The target is a PRD domain-containing protein from Bacillales.

Target sequence: MDTLLERLEILEKSNVITENAKAICSKVIEQFVDEENASRYSMLITHLAMAVTRIERNETVYSPPDIIMNEVYLSSHFPAAVEKVAMIEKWMNGNFPEEERKFLYMHFVNVLSKP

Starting antibody Fv, with VH and VL each numbered sequentially: VH: EVQLVQSGAEVKKPGASVKVSCKASGYDITDYIMYWVRQAPGQGLEWIGEINLGKRRTNFNEKFKSRATLTVDTSTSTAYLELSSLRSEDTAVYYCARLSKDDYWGQGTLVTVSS VL: DIQMTQSPSSLSASVGDRVTITCKASQNIYYFLAWFQQKPGKAPKGLIYSATSLESGVPSRFSGSGSGTDFTLTISSLQPEDFATYYCQQDLNNKITFGQGTKVEIK

Predicted complex (target, then binder):
């Protein structure tokens, strides 16, 4: 918990991420993250902060390979992953580009599939 | 489809307690925060508090913290607000709400506090 | 606590008018701002989330703008079903606060 928030603070102070990206990630931590799952969320939170920052800076990413996304789409956790991303989009000014959504689906499926 | 159905109107005397129920259907109640809001006659909306079942956490408006209790029965998918030491100014319509991807509100429960 | 101040507290308008309601936050809340519509005897209904995005099924005559501390709800051409009370709401710190409301009445 504190480690995730401290990392976000460092990234924002060094201009790696924007203030808005930090605010959105802090909200995700509050809503989804606890002491038991914090380590599982570490990569997701860092990726999310970078994704929001890329969008605000008008930067893009390549899509994940289709073979990986096919596994994600077939996961029993995919509907929940879609819902989590939709909740985050409710806090953003705009929606994630599809390439960014795909990476977030991968991360959420991974996080949700572990106890 | 998501629905929030609240218990019926209550008439209480000052000093009593009231327990308002909110039955959720169409989604997993443990995946979302349940918010409680009230509205006195002719007045605006006032946040009472919220319960995050997945994290077993509650947050309260300081005004209500000493008198309000929020609980959830996961076996019946029902959230509860209990407000104790009722006063006449607690006369209001009480709402449960899920404020996330799409907003869903219960139909409201009128609680009247009078001698 | 973050205070939300709406202006005006009430207004009268005719069908077809452009209506503008403002909401000011006591501190930077970024885009963590929602707008709700409430008709008498009914639960509130979400209109706008994240300051600018329309809720599903909300007519395009509704729009939201702003960020930080100053936010605006606009109804481009008021319809009979739009006479209601409108509330802004912030949820930056998971301690929700609402504006005091703006009542829109028929002239």
């Amino acid at each position: 918990m504190d480690t995730l928030l401290e990392r976000l603070e460092i990234l924002e102070k060094s201009n790696v991420i924007t203030e808005n990206a930090k605010a959105i990630c802090s909200k995700v931590i509050e809503q989804f993250v606890d002491e038991e799952n914090a380590s599982r969320y570490s990569m997701l939170i860092t990726h999310l902060a970078m994704a929001v920052t890329r969008i605000e800076r008008n930067e893009t990413v390549y899509s994940p390979p289709d073979i990986i996304m096919n596994e994600v789409y077939l996961s029993s956790h995919f509907p929940a992953a879609v819902e989590k991303v939709a909740m985050i989009e409710k806090w953003m000014n705009g929606n994630f580009p599809e390439e960014e959504r795909k990476f977030l689906y991968m991360h959420f499926v991974n996080v949700l599939s572990k106890p | 489809e998501v629905q929030l159905v609240q218990s019926g109107a209550e008439v209480k005397k000052p000093g009593a307690s009231v327990k308002v129920s909110c039955k959720a259907s169409g989604y997993d109640i443990t995946d979302y925060i349940m918010y409680w809001v009230r509205q006195a006659p002719g007045q605006g909306l006032e946040w009472i508090g919220e319960i995050n079942l997945g994290k077993r956490r509650t947050n309260f408006n300081e005004k209500f913290k000493s008198r309000a209790t929020l609980t959830v029965d996961t076996s019946t998918s029902t959230a509860y607000l209990e407000l104790s030491s009722l006063r006449s100014e607690d006369t209001a319509v009480y709402y449960c709400a899920r404020l996330s991807k799409d907003d869903y509100w219960g139909q409201g429960t009128l609680v009247t506090v009078s001698s | 606590d973050i205070q939300m101040t709406q202006s005006p507290s009430s207004l009268s308008a005719s069908v077809g008018d452009r209506v503008t309601i403002t909401c000011k936050a006591s501190q930077n809340i970024y885009y963590f701002l929602a707008w709700f519509q409430q008709k008498p005897g009914k639960a509130p209904k979400g209109l706008i989330y994240s300051a600018t995005s329309l809720e599903s099924g909300v007519p395009s005559r509704f729009s939201g703008s702003g960020s930080g501390t100053d936010f605006t709800l606009t109804i481009s051409s008021l319809q009979p079903e739009d006479f209601a009370t409108y509330y802004c709401q912030q949820d930056l710190n998971n301690k929700i606060t609402f504006g005091q409301g703006t009542k829109v009445e028929i002239k």

Every structure here comes from a model, and every effect on binding is computed from it rather than measured.

The first candidate swaps VL tyrosine 30 to histidine in CDR-L1, where the tyrosine rests against Glu19, Asn20 and Ala23 on a target helix. The modeled complex suggests that this tightens binding. Histidine keeps Glu19 and Asn20 but leaves Ala23, so a smaller polar ring may suit this largely polar patch. The candidate becomes the parent sequence.

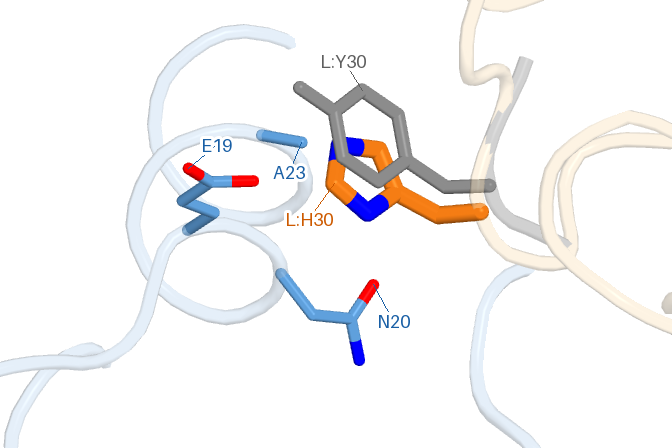
VL tyrosine 30 to histidine, with the old side chain in gray, the new one in orange, and target Glu19, Asn20 and Ala23 in blue. Here and below, any dashes link polar atoms that lie close in one sampled model; the text goes by what most predictions agree on, which may be fewer bonds.

Next comes VL histidine 30 to serine, replacing the ring that lies against target Glu19 and Asn20. The predicted effect is strongly unfavorable, and no reliable bound arrangement emerges. Serine may be too short to reach the helix. Histidine stays.

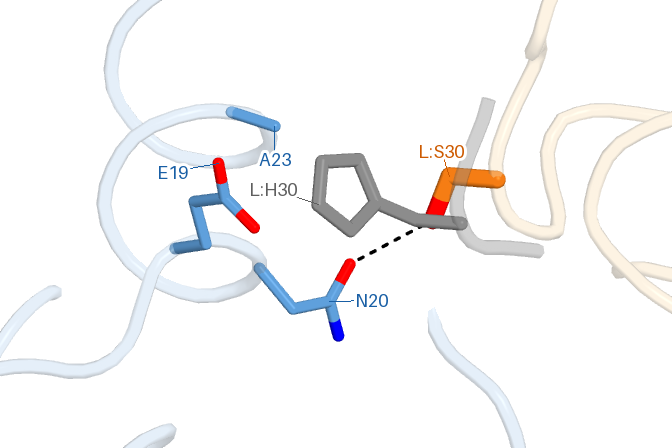
VL histidine 30 to serine, beside target Glu19, Asn20 and Ala23.

Also in CDR-L1, VL phenylalanine 32 to leucine alters a residue nestled among target Ala23, Ile24, Lys27 and Trp91. This candidate is predicted to roughly match the parent sequence. Leucine touches only Lys27 and Trp91, which suggests that a smaller nonpolar group can do the essential packing. The swap is not kept.

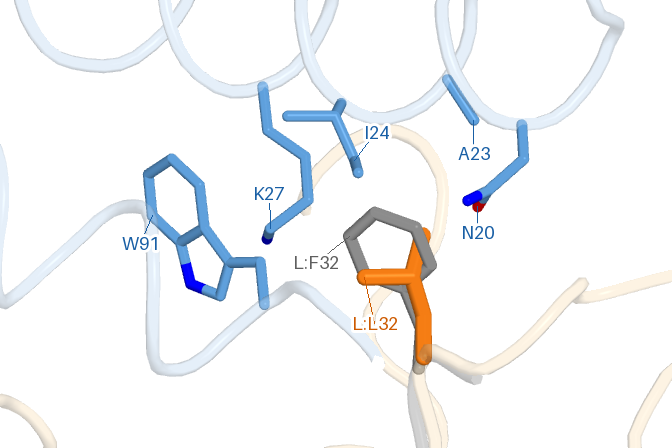
VL phenylalanine 32 to leucine, among target Ala23, Ile24, Lys27 and Trp91.

In CDR-H2, VH lysine 55 to tryptophan replaces a side chain lying against target Asp34. In terms of predicted binding, this is a large step backward, and the model cannot place the antibody with confidence. The broad, rigid indole may not fit where a flexible lysine does. Lysine remains.

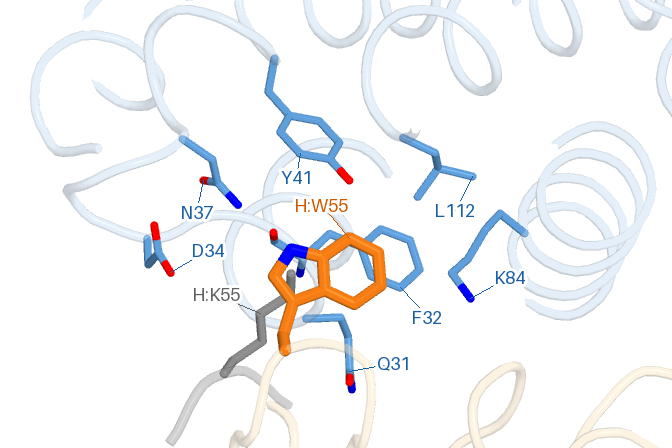
VH lysine 55 to tryptophan, near target Gln31, Phe32, Asp34 and Asn37.

VL histidine 30 to glutamine returns to the ring beside target Glu19 and Asn20. The model suggests tighter binding than the parent sequence achieves. Glutamine keeps both contacts and hydrogen-bonds to Glu19, while VL Ser50 gains a bond to the backbone of target Trp91. A flexible amide probably has the reach and polarity for this patch, and it is carried forward.

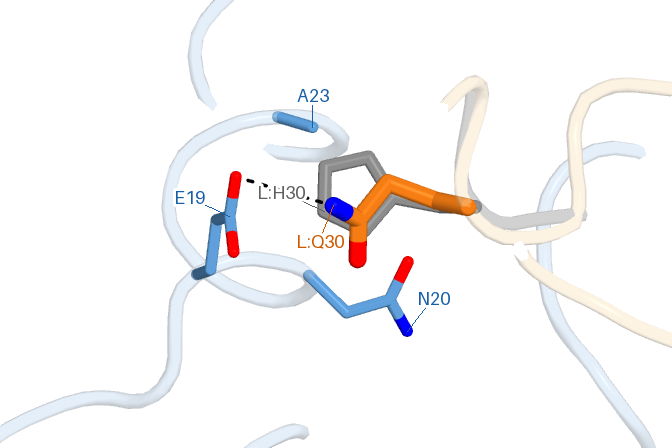
VL histidine 30 to glutamine, beside target Glu19, Asn20 and Ala23.

VL phenylalanine 32 to histidine puts a polar ring where phenylalanine meets target Ala23, Ile24, Lys27 and Trp91. The computed effect is unfavorable. Histidine hydrogen-bonds to target Asn20 but gives up the original packing, and VL Gln30 loses target Glu19. Since leucine is tolerated, the likely cost is lost nonpolar contact. Phenylalanine is retained.

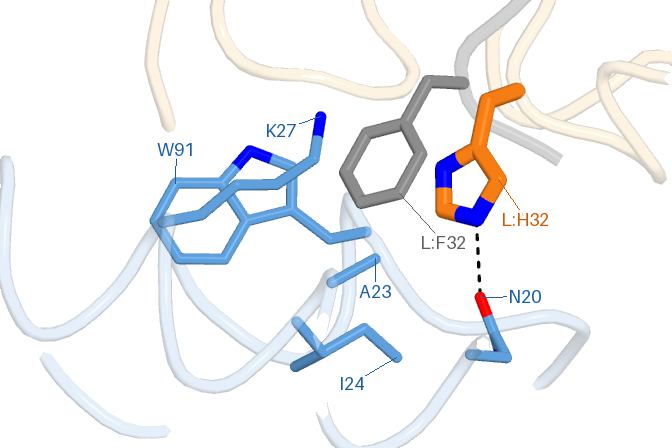
VL phenylalanine 32 to histidine, with target Asn20, Ala23, Ile24, Lys27 and Trp91.

The next candidate combines VH aspartate 103 to asparagine with VL phenylalanine 32 to tryptophan. The aspartate, in CDR-H3, forms a salt bridge with target Lys90, and the phenylalanine fills the patch between target Ala23, Ile24, Lys27 and Trp91. The pair is predicted to fall far short of the parent sequence, with no dependable binding geometry. Lost charge, added bulk or both could be responsible, and neither swap is kept.

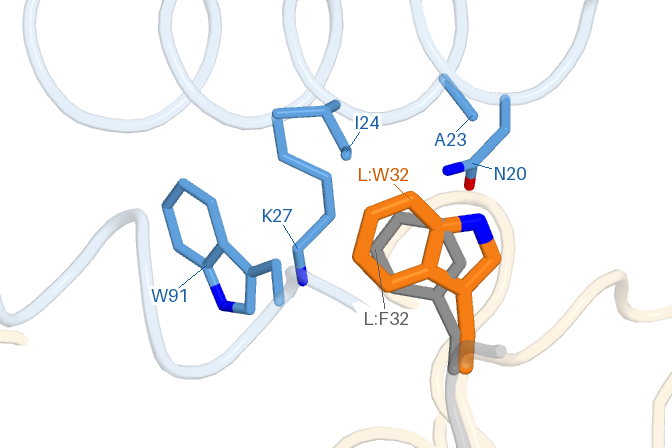
VL phenylalanine 32 to tryptophan, with the variant overlaid on the earlier pose near target Ala23, Ile24, Lys27 and Trp91.

In CDR-L3, VL leucine 92 to glycine removes a side chain that only grazes target Ala23 and Lys27. For predicted binding this is a major setback, leaving the complex uncertain. Such light contacts do not explain the loss, though glycine may make the loop too flexible. Leucine stays.

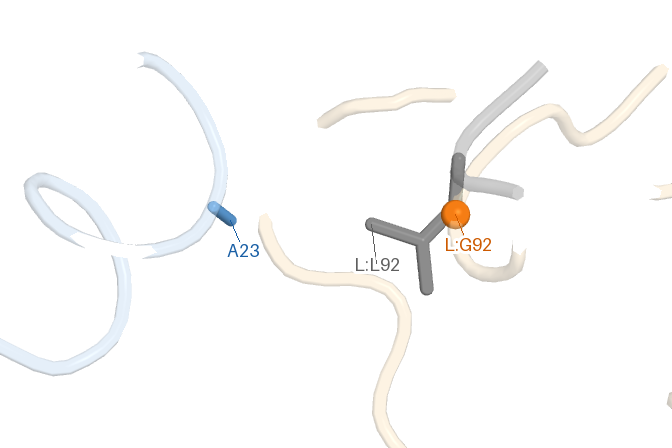
VL leucine 92 to glycine, near target Ala23.

Next is VH lysine 55 to tyrosine. In the current parent sequence, the lysine hydrogen-bonds to the backbone of target Ile29, Glu30 and Val33 and touches Glu30 and Asp34. The modeled complex suggests essentially unchanged binding. Tyrosine leans on target Phe32 and hydrogen-bonds to its backbone and to target Tyr41, while VH Arg57 loses its salt bridge with target Glu30. The gains and losses seem to cancel, so aromatic character alone cannot explain the tryptophan result. Lysine is retained.

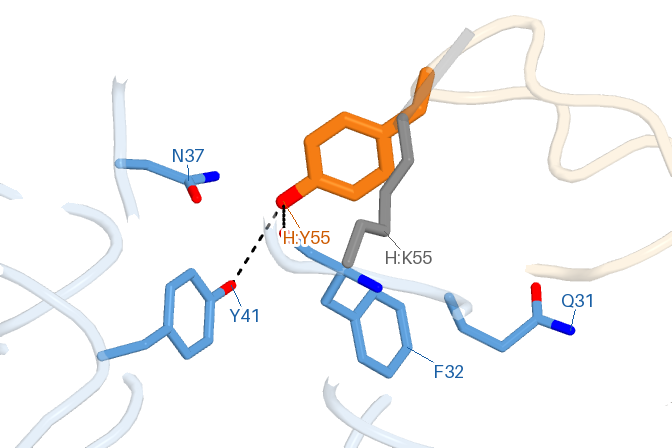
VH lysine 55 to tyrosine, with the old binder overlaid on the new pose near target Gln31, Phe32, Asn37 and Tyr41.

In CDR-H3, VH lysine 101 to alanine trims a residue that touches target Ala86 and bonds through its own backbone to target Lys90. The predicted effect is neutral. Alanine keeps the backbone hydrogen bond and touches target Met87, suggesting that the long, charged side chain adds little. The parent sequence is unchanged.

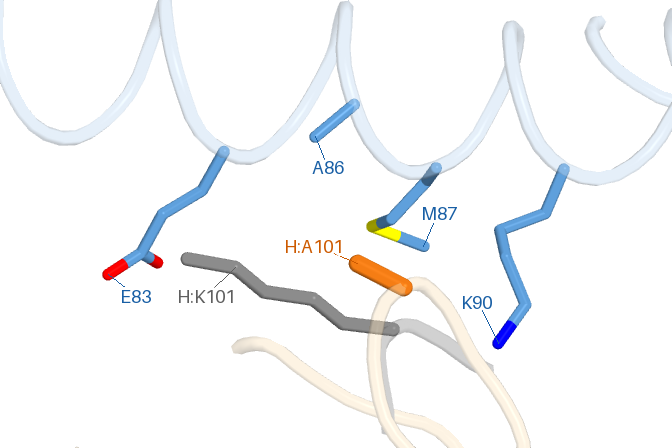
VH lysine 101 to alanine, near target Glu83, Ala86, Met87 and Lys90.

VL phenylalanine 32 to tyrosine adds a hydroxyl to the ring seated against target Ala23, Ile24, Lys27 and Trp91. The candidate is expected to perform far worse than the parent sequence, and its placement is unreliable. Taken with leucine and histidine, this suggests a snug site that accepts polar groups poorly. Phenylalanine stays.

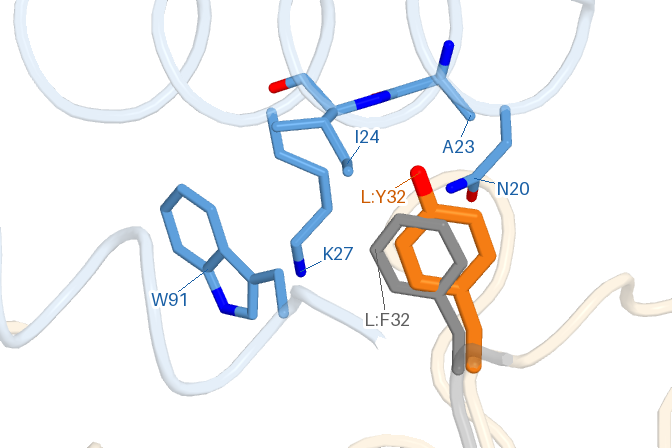
VL phenylalanine 32 to tyrosine, with the variant overlaid on the earlier pose near target Ala23, Ile24, Lys27 and Trp91.

VL tyrosine 49 to methionine changes a framework residue lying against target Lys90. In computed binding, this is a step backward. Methionine still touches Lys90, but the salt bridge from VL Glu55 to that lysine disappears. The flat ring may hold the lysine in position better than a flexible chain can, and tyrosine is kept.

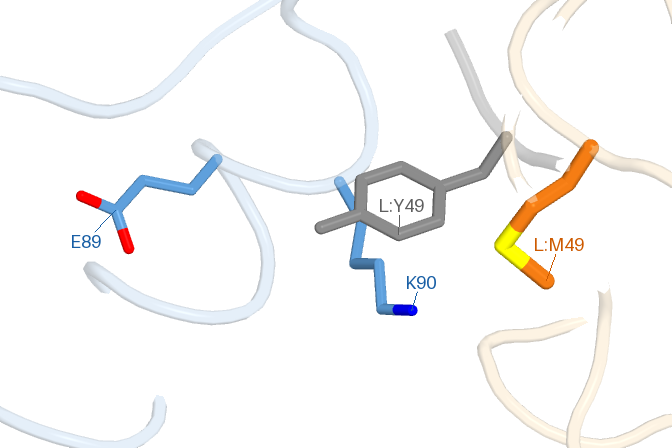
VL tyrosine 49 to methionine, beside target Glu89 and Lys90.

In CDR-L3, VL aspartate 91 to tyrosine replaces a residue that holds target Lys27 through both a salt bridge and a backbone hydrogen bond. The model suggests that this tightens binding. The salt bridge goes and the backbone bond survives, while VL Gln30 shifts its hydrogen bond from target Glu19 to Asn20 and VL Tyr31 settles against Asn20. The contacts do not clearly explain the gain, but the negative charge appears dispensable. Tyrosine joins the parent sequence.

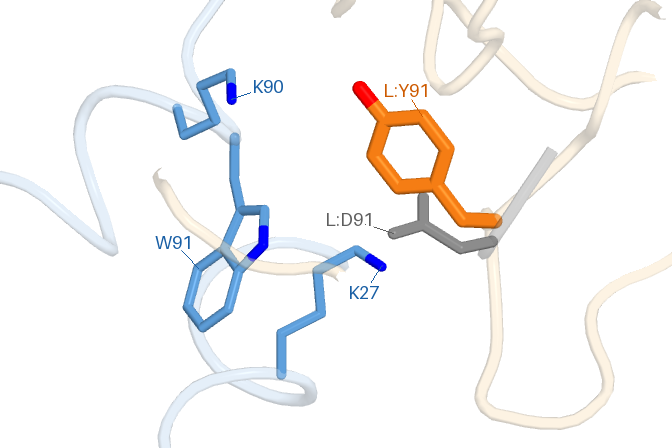
VL aspartate 91 to tyrosine, near target Lys27, Lys90 and Trp91.

Next door, VL leucine 92 to tyrosine enlarges the residue that brushes target Ala23 and Lys27. The predicted effect is strongly unfavorable, with no trustworthy arrangement of the complex. Because glycine also fares badly, the loop may need a medium-sized nonpolar side chain to hold its shape. Leucine remains.

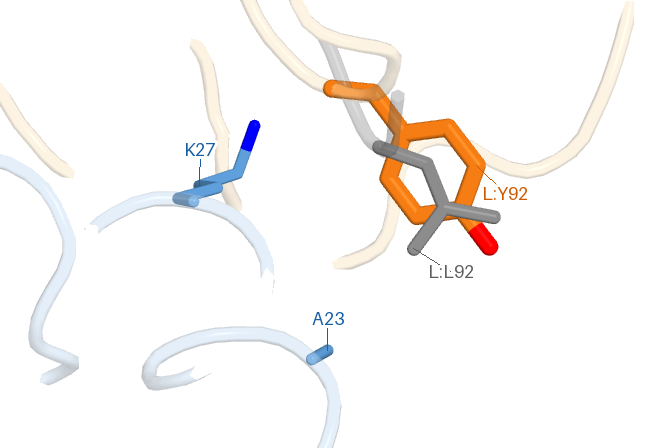
VL leucine 92 to tyrosine, near target Ala23 and Lys27.

Another candidate pairs VH lysine 101 to proline with VL serine 53 to lysine. VH Lys101 now touches target Glu83, Ala86 and Met87 and bonds through its backbone to Lys90, while the serine, in CDR-L2, has no consistent partner. Together the swaps are predicted to outperform the parent sequence.

Proline rests against target Lys90, and the new lysine reaches a target loop, touching Asn93 and hydrogen-bonding to the backbone of Met92 and Gly94. Salt bridges also appear from VH Asp102 to target Lys90 and from VH Lys55 to target Asp34. Proline may stiffen CDR-H3, and lysine suits exposed carbonyl oxygens, but their contributions cannot be separated. Both are carried forward.

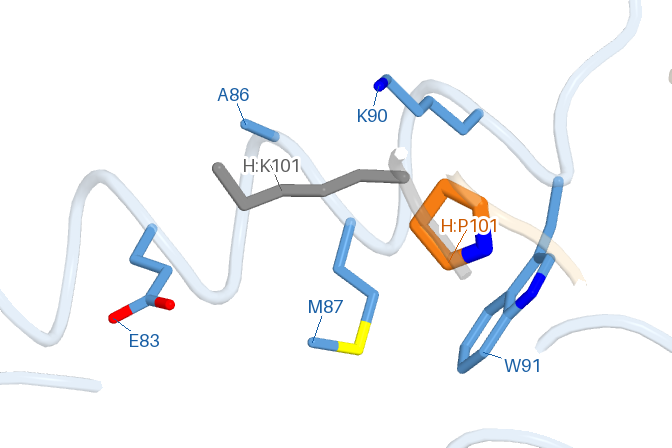
VH lysine 101 to proline, near target Glu83, Ala86, Met87, Lys90 and Trp91.

VL glutamine 30 to histidine restores an earlier residue where glutamine now lies against target Glu19 and Asn20. In terms of predicted binding, it is a large step backward. Histidine keeps both contacts and adds Ala23, yet VL Tyr31 loses hydrogen bonds to target Asn20 and the Trp91 backbone, and VH Arg57 loses its salt bridge with target Glu30. The rigid ring may be harder for its surroundings to accommodate. Glutamine stays, again favored over histidine.

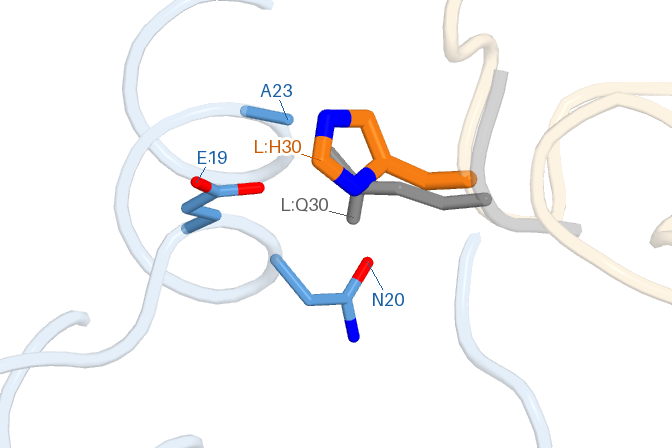
VL glutamine 30 to histidine, beside target Glu19, Asn20 and Ala23.

The best design overall carries VH Pro101 with VL Gln30, Lys53 and Tyr91. It has a confidently modeled interface and is predicted to bind far better than the starting antibody.

Final sequence: VH: EVQLVQSGAEVKKPGASVKVSCKASGYDITDYIMYWVRQAPGQGLEWIGEINLGKRRTNFNEKFKSRATLTVDTSTSTAYLELSSLRSEDTAVYYCARLSPDDYWGQGTLVTVSS VL: DIQMTQSPSSLSASVGDRVTITCKASQNIQYFLAWFQQKPGKAPKGLIYSATKLESGVPSRFSGSGSGTDFTLTISSLQPEDFATYYCQQYLNNKITFGQGTKVEIK

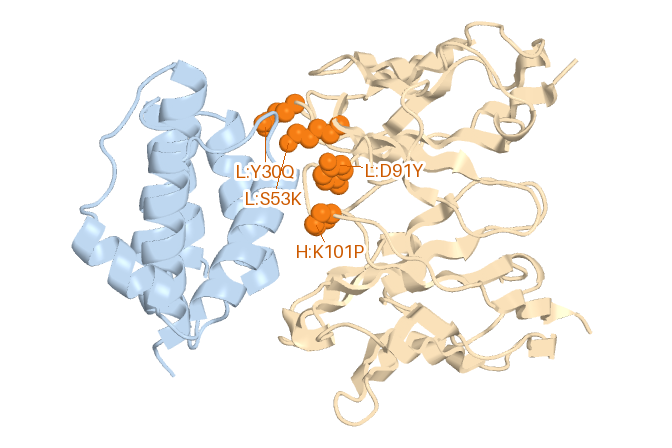
The final complex, with the target in pale blue, the binder in pale orange, and side chains that differ from the start as orange spheres.

Against this target, the predictions favor a nonpolar side chain no larger than phenylalanine at VL 32, facing target Ala23, Lys27 and Trp91, and a flexible amide at VL 30 beside target Glu19 and Asn20. They favor surrounding target Lys90 with an aromatic ring at VL 49 and a nearby acid, VH Asp102 in the final model. Target Lys27 appears to need no acidic partner at VL 91, where tyrosine does better.

The target loop from Met92 to Gly94 takes hydrogen bonds from VL Tyr31, Ser50 and Lys53, with the lysine favored as a pair with VH Pro101. Target Asp34 and Glu30 meet positive charges from VH Lys55 and Arg57, although tyrosine serves about as well at VH 55.

The predictions argue against polar rings at VL 32, serine or a ring in place of VL Gln30, methionine at VL 49 and tryptophan at VH 55. They also favor leaving VL Leu92 alone, since both shrinking and enlarging it are costly despite its light contact with the target.